# An antibody Fv against a putative L-fucose mutarotase

A helical tryptophan, with two glutamates close by, marks the site studied here on a putative L-fucose mutarotase from Mobilicoccus. The sequence shown may be a single domain of that protein.

Target: MLRHIPSVLSPDLVKALMEMGEGDEIVLGEAGLPAHSVHPQVLRADGVEIVDLLAAVLELMPLDMTSDEQVILLGDDDGNPPPSWERYEPLFAGDVEVAALPRAGFYENMVGAAVVVVTGTRERGSSIVLRKGALD

Starting Fv: VH: QVQLQQSGDDLVKPGASVKLSCKASGYTFTDYHMDWIKQRPGQGLEWIGRINPYTGYAYYNEIFKGKATLTVDISSSTAYIQLSSLSSEDSAVYFCARITLFNKRLDYWGQGTSVTVSS VL: DIQMTQSPASLSASVGETVTITCRTSGDIGNGVAWYQQKQGKSPQLLVYNTKNLADGVPSRFSGSGSVTQYTLKISSLQPEDFGNYYCQHDKKSFLTFGGGTKVEIK

Folding the sequences together gives this model.
Amino acid sequence: MLRHIPSVLSPDLVKALMEMGEGDEIVLGEAGLPAHSVHPQVLRADGVEIVDLLAAVLELMPLDMTSDEQVILLGDDDGNPPPSWERYEPLFAGDVEVAALPRAGFYENMVGAAVVVVTGTRERGSSIVLRKGALD
Amino acid sequence: QVQLQQSGDDLVKPGASVKLSCKASGYTFTDYHMDWIKQRPGQGLEWIGRINPYTGYAYYNEIFKGKATLTVDISSSTAYIQLSSLSSEDSAVYFCARITLFNKRLDYWGQGTSVTVSS
Amino acid sequence: DIQMTQSPASLSASVGETVTITCRTSGDIGNGVAWYQQKQGKSPQLLVYNTKNLADGVPSRFSGSGSVTQYTLKISSLQPEDFGNYYCQHDKKSFLTFGGGTKVEIK
Repeated sequence: MLRHIPSVLSPDLVKALMEMGEGDEIVLGEAGLPAHSVHPQVLRADGVEIVDLLAAVLELMPLDMTSDEQVILLGDDDGNPPPSWERYEPLFAGDVEVAALPRAGFYENMVGAAVVVVTGTRERGSSIVLRKGALD
Repeated sequence: QVQLQQSGDDLVKPGASVKLSCKASGYTFTDYHMDWIKQRPGQGLEWIGRINPYTGYAYYNEIFKGKATLTVDISSSTAYIQLSSLSSEDSAVYFCARITLFNKRLDYWGQGTSVTVSS
Repeated sequence: DIQMTQSPASLSASVGETVTITCRTSGDIGNGVAWYQQKQGKSPQLLVYNTKNLADGVPSRFSGSGSVTQYTLKISSLQPEDFGNYYCQHDKKSFLTFGGGTKVEIK
């Protein structure tokens, strides 16, 4: 155990966050996410909810404020955000740029992520992508 | 259902401070950010700043730094703006408005509070 | 540091006419423009967000369009309740900005 590291973060996830470069993306995925068939680096956070994992990741990982979007949601076919966004929004600073992708586009984007984390969250459309930035 | 009820109009002296309130109802106060907007008589809309009620963190349009202070009281679902060192240029209607970070739209507005600075 | 220029500052039109309001930006803001209507003595109301999406309850005679640096609000078949002030807005890079406004008056 280390001081200041949220206990919900596994050692492998902390390592992955440290290894990510600026502009790299991490996916926090619902339990049904087809991560293993789409991405070579999958971490498991079984029994952890995305909202709790998201809060912990945001304590450690800065967002890439130089990019057009820092957050990508799994949206519906009309580009509407998922209901889960309402619970995630308070965790973000007011200057964050958020986009939503329909399911096919979300999975396509996931191929390029640095790491995919599969969680215990069963709610459909709860998956979220974060883009890592520079400290400061 | 969503309603932002602002405090009553105020007449104040130059150099004084005023604190305006915006009480939210019909939604979970901490789930959305809150913006404040100024409108001088016969003029357009000017953004003052944004506060996250969940964290209490606020940030401001540069021209309002030192003039405006945004705070919240979660227990009463109320947002506040304090305006300091008032001058005639601060005479305006002040609106609170709820903002969602997805598409950055101000979807619900309070009725506005008129502040008049008289010499 | 994106500047917005809204035109015209005012216009006069008759009921049933089609009017167009334009908002130009100093740099590319994508599809982040919103439009608001403010009737005299009232608070603003959201009409359009993300450039072209109508807010709930807004009549289909309102439409938004544009990209890159030029955005347009169109009011087809103007109705008596449509007279008032209109503002464009964007929020990008920690900075929310309104256009200068357009007053739509009855001819």

All structures and binding outcomes are computer predictions, and none is measured. Antibody residues carry H: for the heavy chain or L: for the light, and target residues have no prefix. Numbering runs sequentially along each chain, not by an antibody scheme. Each mutant is built on, and compared with, the best design so far, called the template.

## H:Y32H and H:F102Y

H:Y32, in CDR-H1, hydrogen-bonds to E86, while H:F102, in CDR-H3, lies against L73, P81, W85, V98, A99 and A100. The mutant is predicted to bind far more weakly. It cannot be placed reliably on the target. A hydroxyl may be unwelcome in that hydrophobic patch, though the shorter ring at H:32 could equally be responsible.

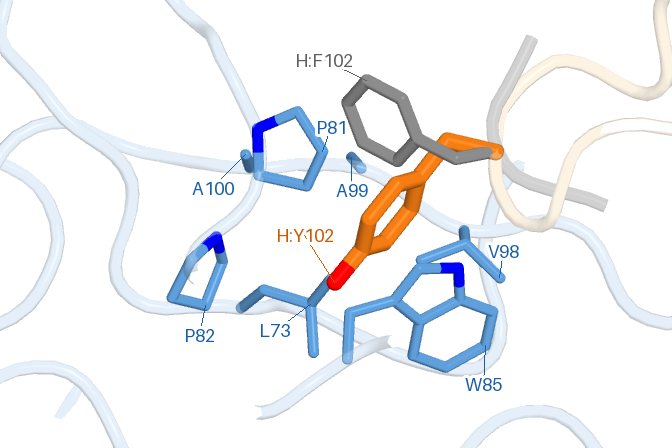
H:F102Y overlaid on the template's pose near L73, P81, W85 and V98, with the old side chain gray, the new orange and target residues blue. These views use one predicted model apiece and draw its polar contacts as dashes; the discussion ignores those that don't recur across predictions.

## H:I99V and H:T100H

In CDR-H3, H:I99 grazes E89 and H:T100 hydrogen-bonds to it. Predicted binding is much weaker, and no dependable complex emerges. A rigid imidazole may fit poorly here, or valine may support the loop less well.

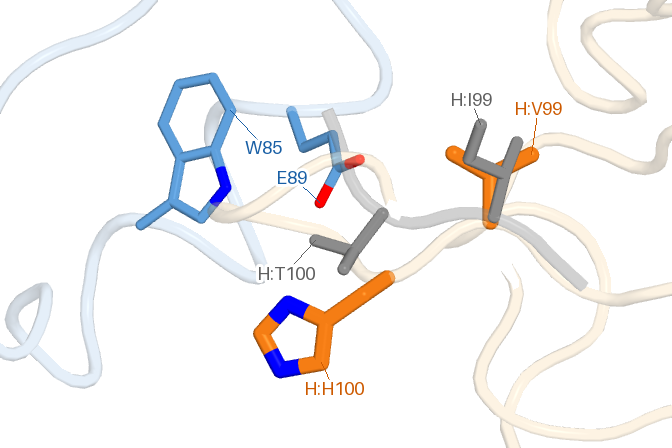
H:I99V and H:T100H overlaid on the template's pose beside W85 and E89.

## H:D31G and H:H33T

H:D31 sits near the like-charged E86, and H:H33 hydrogen-bonds to the backbone of F92. This CDR-H1 mutant is a far poorer predicted binder, with an uncertain orientation. Threonine may be too short to reach F92, and glycine may loosen the loop, outweighing any relief from repulsion.

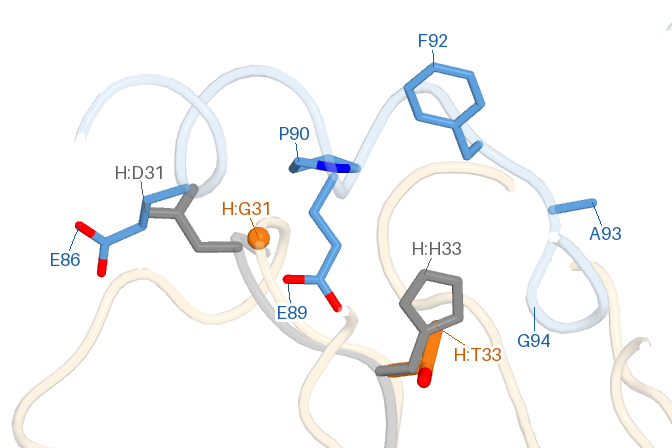
H:D31G and H:H33T overlaid on the template's pose near E86, E89, P90 and F92.

## H:Y57E

H:Y57, in CDR-H2, has no lasting contact with the target. The mutant is predicted to bind more tightly and becomes the template. The glutamate only brushes A93, and H:Y59 loses touch with G94, so the contacts do not explain the gain.

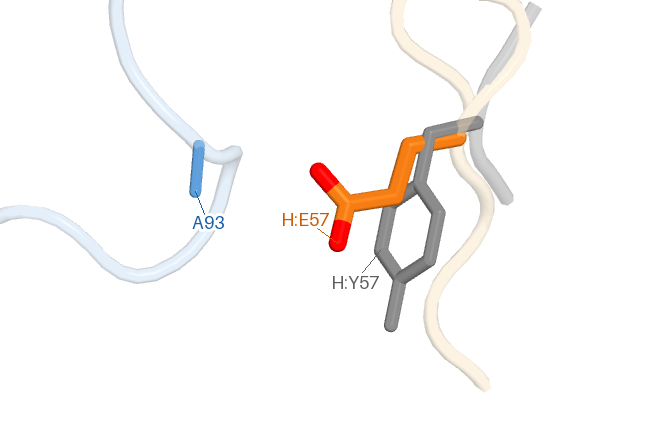
H:Y57E beside A93.

## H:T100E

In the new template, H:T100 makes only marginal contact with E89. Predicted binding is essentially unchanged, and threonine stays. Glutamate reaches far enough to hydrogen-bond to W85 but brings negative charge near E89, effects that plausibly cancel. Elsewhere, L:K92 and L:K93 meet E97, and L:D91 no longer sits close to it.

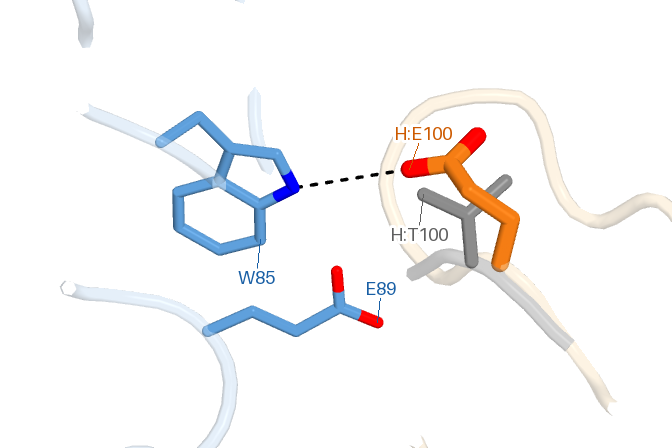
H:T100E with W85 and E89.

## H:D31H and H:Y32G

H:D31 still faces the charge of E86, which H:Y32 both rests against and hydrogen-bonds to. The mutant is inferior by the score. Histidine reaches P90 and L:S94 gains a bond to the D95 backbone, but glycine makes no persistent contact. Removing the aromatic ring from E86 is a likely cost, although it is not tested alone.

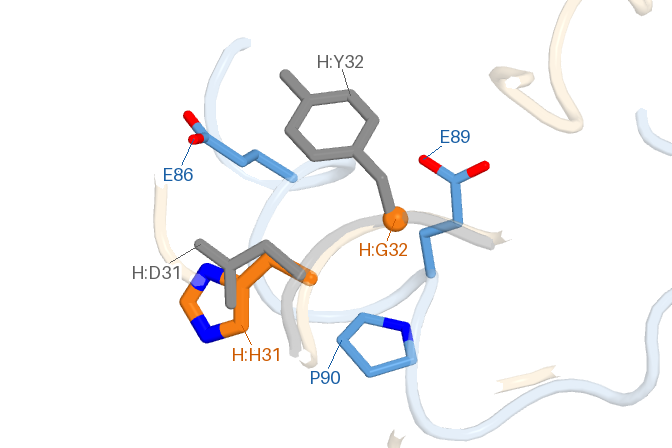
H:D31H and H:Y32G near E86, E89 and P90.

## H:N52Q and L:K93N

H:N52, in CDR-H2, hydrogen-bonds to the backbones of P90 and F92, and the backbone of L:K93, in CDR-L3, bonds to E97. The mutant scores about level with the template and is not kept. All these bonds survive, and H:Y54 additionally touches L91. The tolerance seems reasonable, since glutamine retains an amide and a main-chain bond needs no particular side chain.

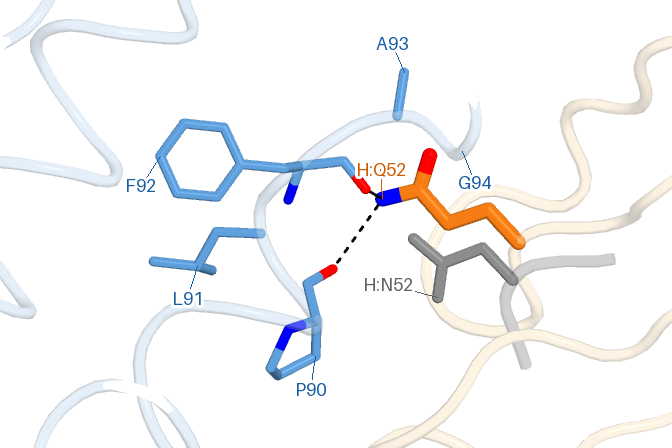
H:N52Q alongside P90, L91 and F92.

## H:Y59H and L:S94A

H:Y59, in CDR-H2, lies against A93 and D95, while L:S94, in CDR-L3, just reaches D95. Predicted binding is stronger, and both changes enter the template. Histidine contacts A93, G94 and D95 and hydrogen-bonds to the last, while alanine settles against D95. L:K92 and L:K93 also gain contact with E97, though H:K104 loses its bond to the V96 backbone. Smaller side chains may let this target loop nestle closer, but the credit cannot be divided.

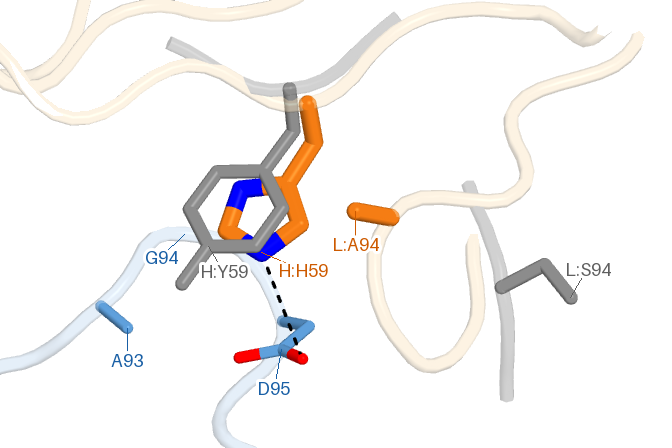
H:Y59H and L:S94A around A93, G94 and D95.

## H:Y54G and H:L101W

H:Y54, in CDR-H2, covers P90. H:L101, in CDR-H3, fits against E89 and G94 and bonds to E89 through its backbone. The mutant is predicted to bind much more weakly, and its placement is unreliable. Glycine gives up a ring suited to stacking on proline, and tryptophan may overfill the leucine's space; either could suffice.

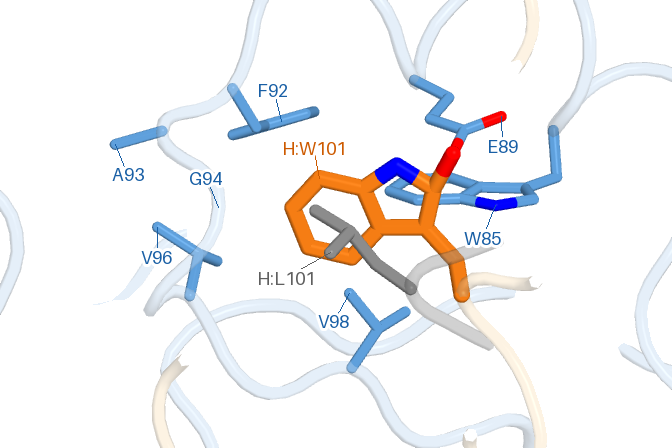
H:L101W among W85, E89, F92, G94 and V96.

## H:H59I and L:K92L

H:H59 spans A93 to D95 and hydrogen-bonds to D95, while L:K92, in CDR-L3, forms a salt bridge with D68 and leans on E97. This mutant is a poorer predicted binder. Isoleucine keeps contact with G94 and D95 but cannot form the bond, and leucine loses the bridge and scarcely reaches E97. H:K104 regains the V96 backbone, yet nonpolar side chains probably suit this acidic surface poorly.

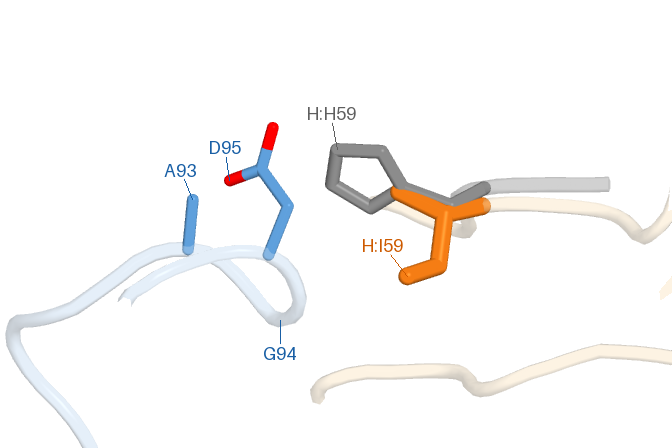
H:H59I beside A93, G94 and D95.

## H:K104R

H:K104, in CDR-H3, forms a salt bridge with E97. With arginine, predicted binding is weaker. The bridge persists, bonds to the G94 and V96 backbones appear, and H:E57 rests against A93, so the contacts do not account for the decline. The bulkier guanidinium may be harder to accommodate.

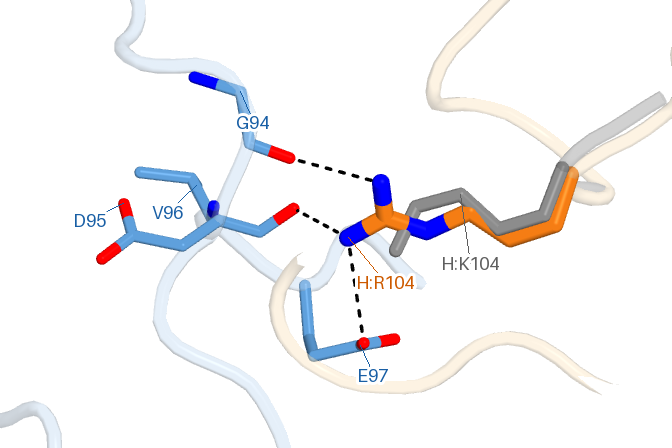
H:K104R with G94, D95, V96 and E97.

## H:E57Q and H:L101Y

H:E57 only skims A93, whereas H:L101 fits against E89 and G94 and keeps its backbone bond to E89. The mutant is far inferior by the score and has no trustworthy binding mode. Together with the tryptophan mutant, this suggests too little room for a large aromatic at H:101, although both carry a second change.

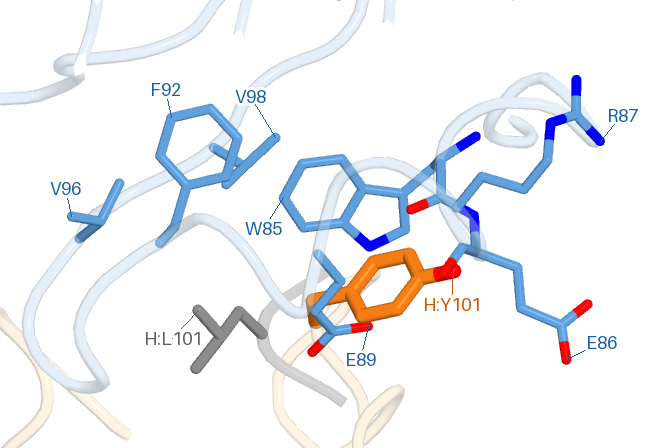
H:L101Y overlaid on the template's pose near W85, E89, F92 and V96.

## H:D31N and H:F102L

H:D31 remains near the like-charged E86, and H:F102 occupies the hydrophobic patch beside W85. Predicted binding hardly moves, so the template stands. Asparagine touches and hydrogen-bonds to E86, H:Y32 loses its own bond there, and H:T100 gains one to W85. Leucine retains P81, W85, V98 and A99 but not L73 or A100. Relief of repulsion may offset the reduced coverage, or both changes may be nearly neutral.

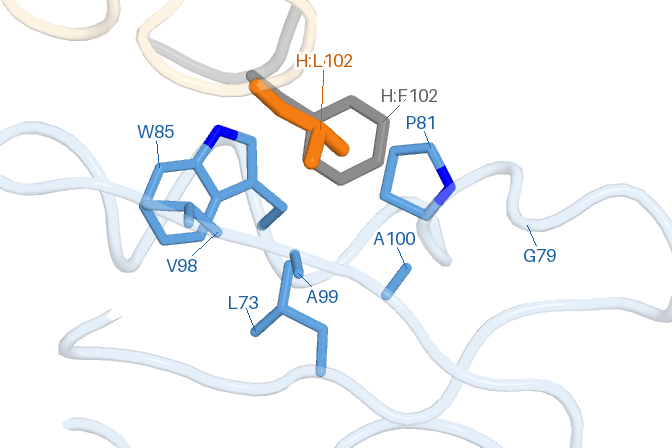
H:F102L among L73, P81, W85, V98, A99 and A100.

## H:D31S and H:T100Q

H:D31 again lies near E86, and H:T100 hydrogen-bonds to E89 in this template. The mutant is a better predicted binder, and both changes are kept. Serine rests against E86 without repelling it, and glutamine bonds to W85, as glutamate did, but brings no charge near E89. Either could explain the gain. H:F102 also reaches G79 and N80, and H:N103 bonds to the G79 backbone. The H:Y32–E86 and H:H59–D95 hydrogen bonds and the H:L101–G94 contact disappear, so none seems indispensable.

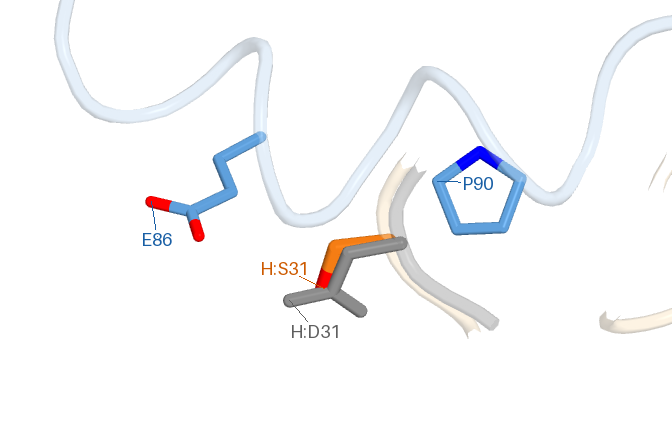
H:D31S with E86 and P90.

## The resulting design

The best design carries H:D31S, H:Y57E, H:Y59H, H:T100Q and L:S94A. It is predicted to bind far more tightly than the starting Fv, with a confidently modelled interface.

Final Fv: VH: QVQLQQSGDDLVKPGASVKLSCKASGYTFTSYHMDWIKQRPGQGLEWIGRINPYTGEAHYNEIFKGKATLTVDISSSTAYIQLSSLSSEDSAVYFCARIQLFNKRLDYWGQGTSVTVSS VL: DIQMTQSPASLSASVGETVTITCRTSGDIGNGVAWYQQKQGKSPQLLVYNTKNLADGVPSRFSGSGSVTQYTLKISSLQPEDFGNYYCQHDKKAFLTFGGGTKVEIK

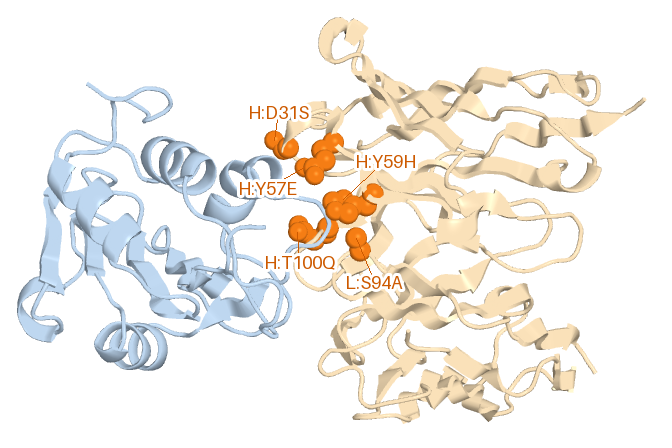
The final complex, with the target pale blue, the Fv pale orange and side chains that differ from the start as orange spheres.

## What the target wants from a binder

The predictions favor an interface centered on CDR-H3. H:102 suits a nonpolar side chain against L73, P81 and V98 to A100, with phenylalanine covering more than leucine. Beside it they favor leucine at H:101 against E89, neutral glutamine at H:100 for W85, and lysine at H:104 for E97.

Along the helix and the loop after it, the favored design has small, uncharged H:S31 and aromatic H:Y32 at E86, and H:Y54 over P90. H:H33, H:R50 and an amide at H:52 bond to the target's backbone. Compact H:H59 and L:A94 flank D95, and L:K92 pairs with D68. Glutamate is preferred to tyrosine at H:57 for reasons that remain unclear.

The predictions argue against arginine at H:104. More tentatively, because these changes come in pairs, they discourage large aromatics at H:101, tyrosine at H:102, histidine at H:100, shortening H:32, H:33 or H:54, and nonpolar side chains at H:59 and L:92. An added hydrogen bond does not by itself ensure stronger predicted binding.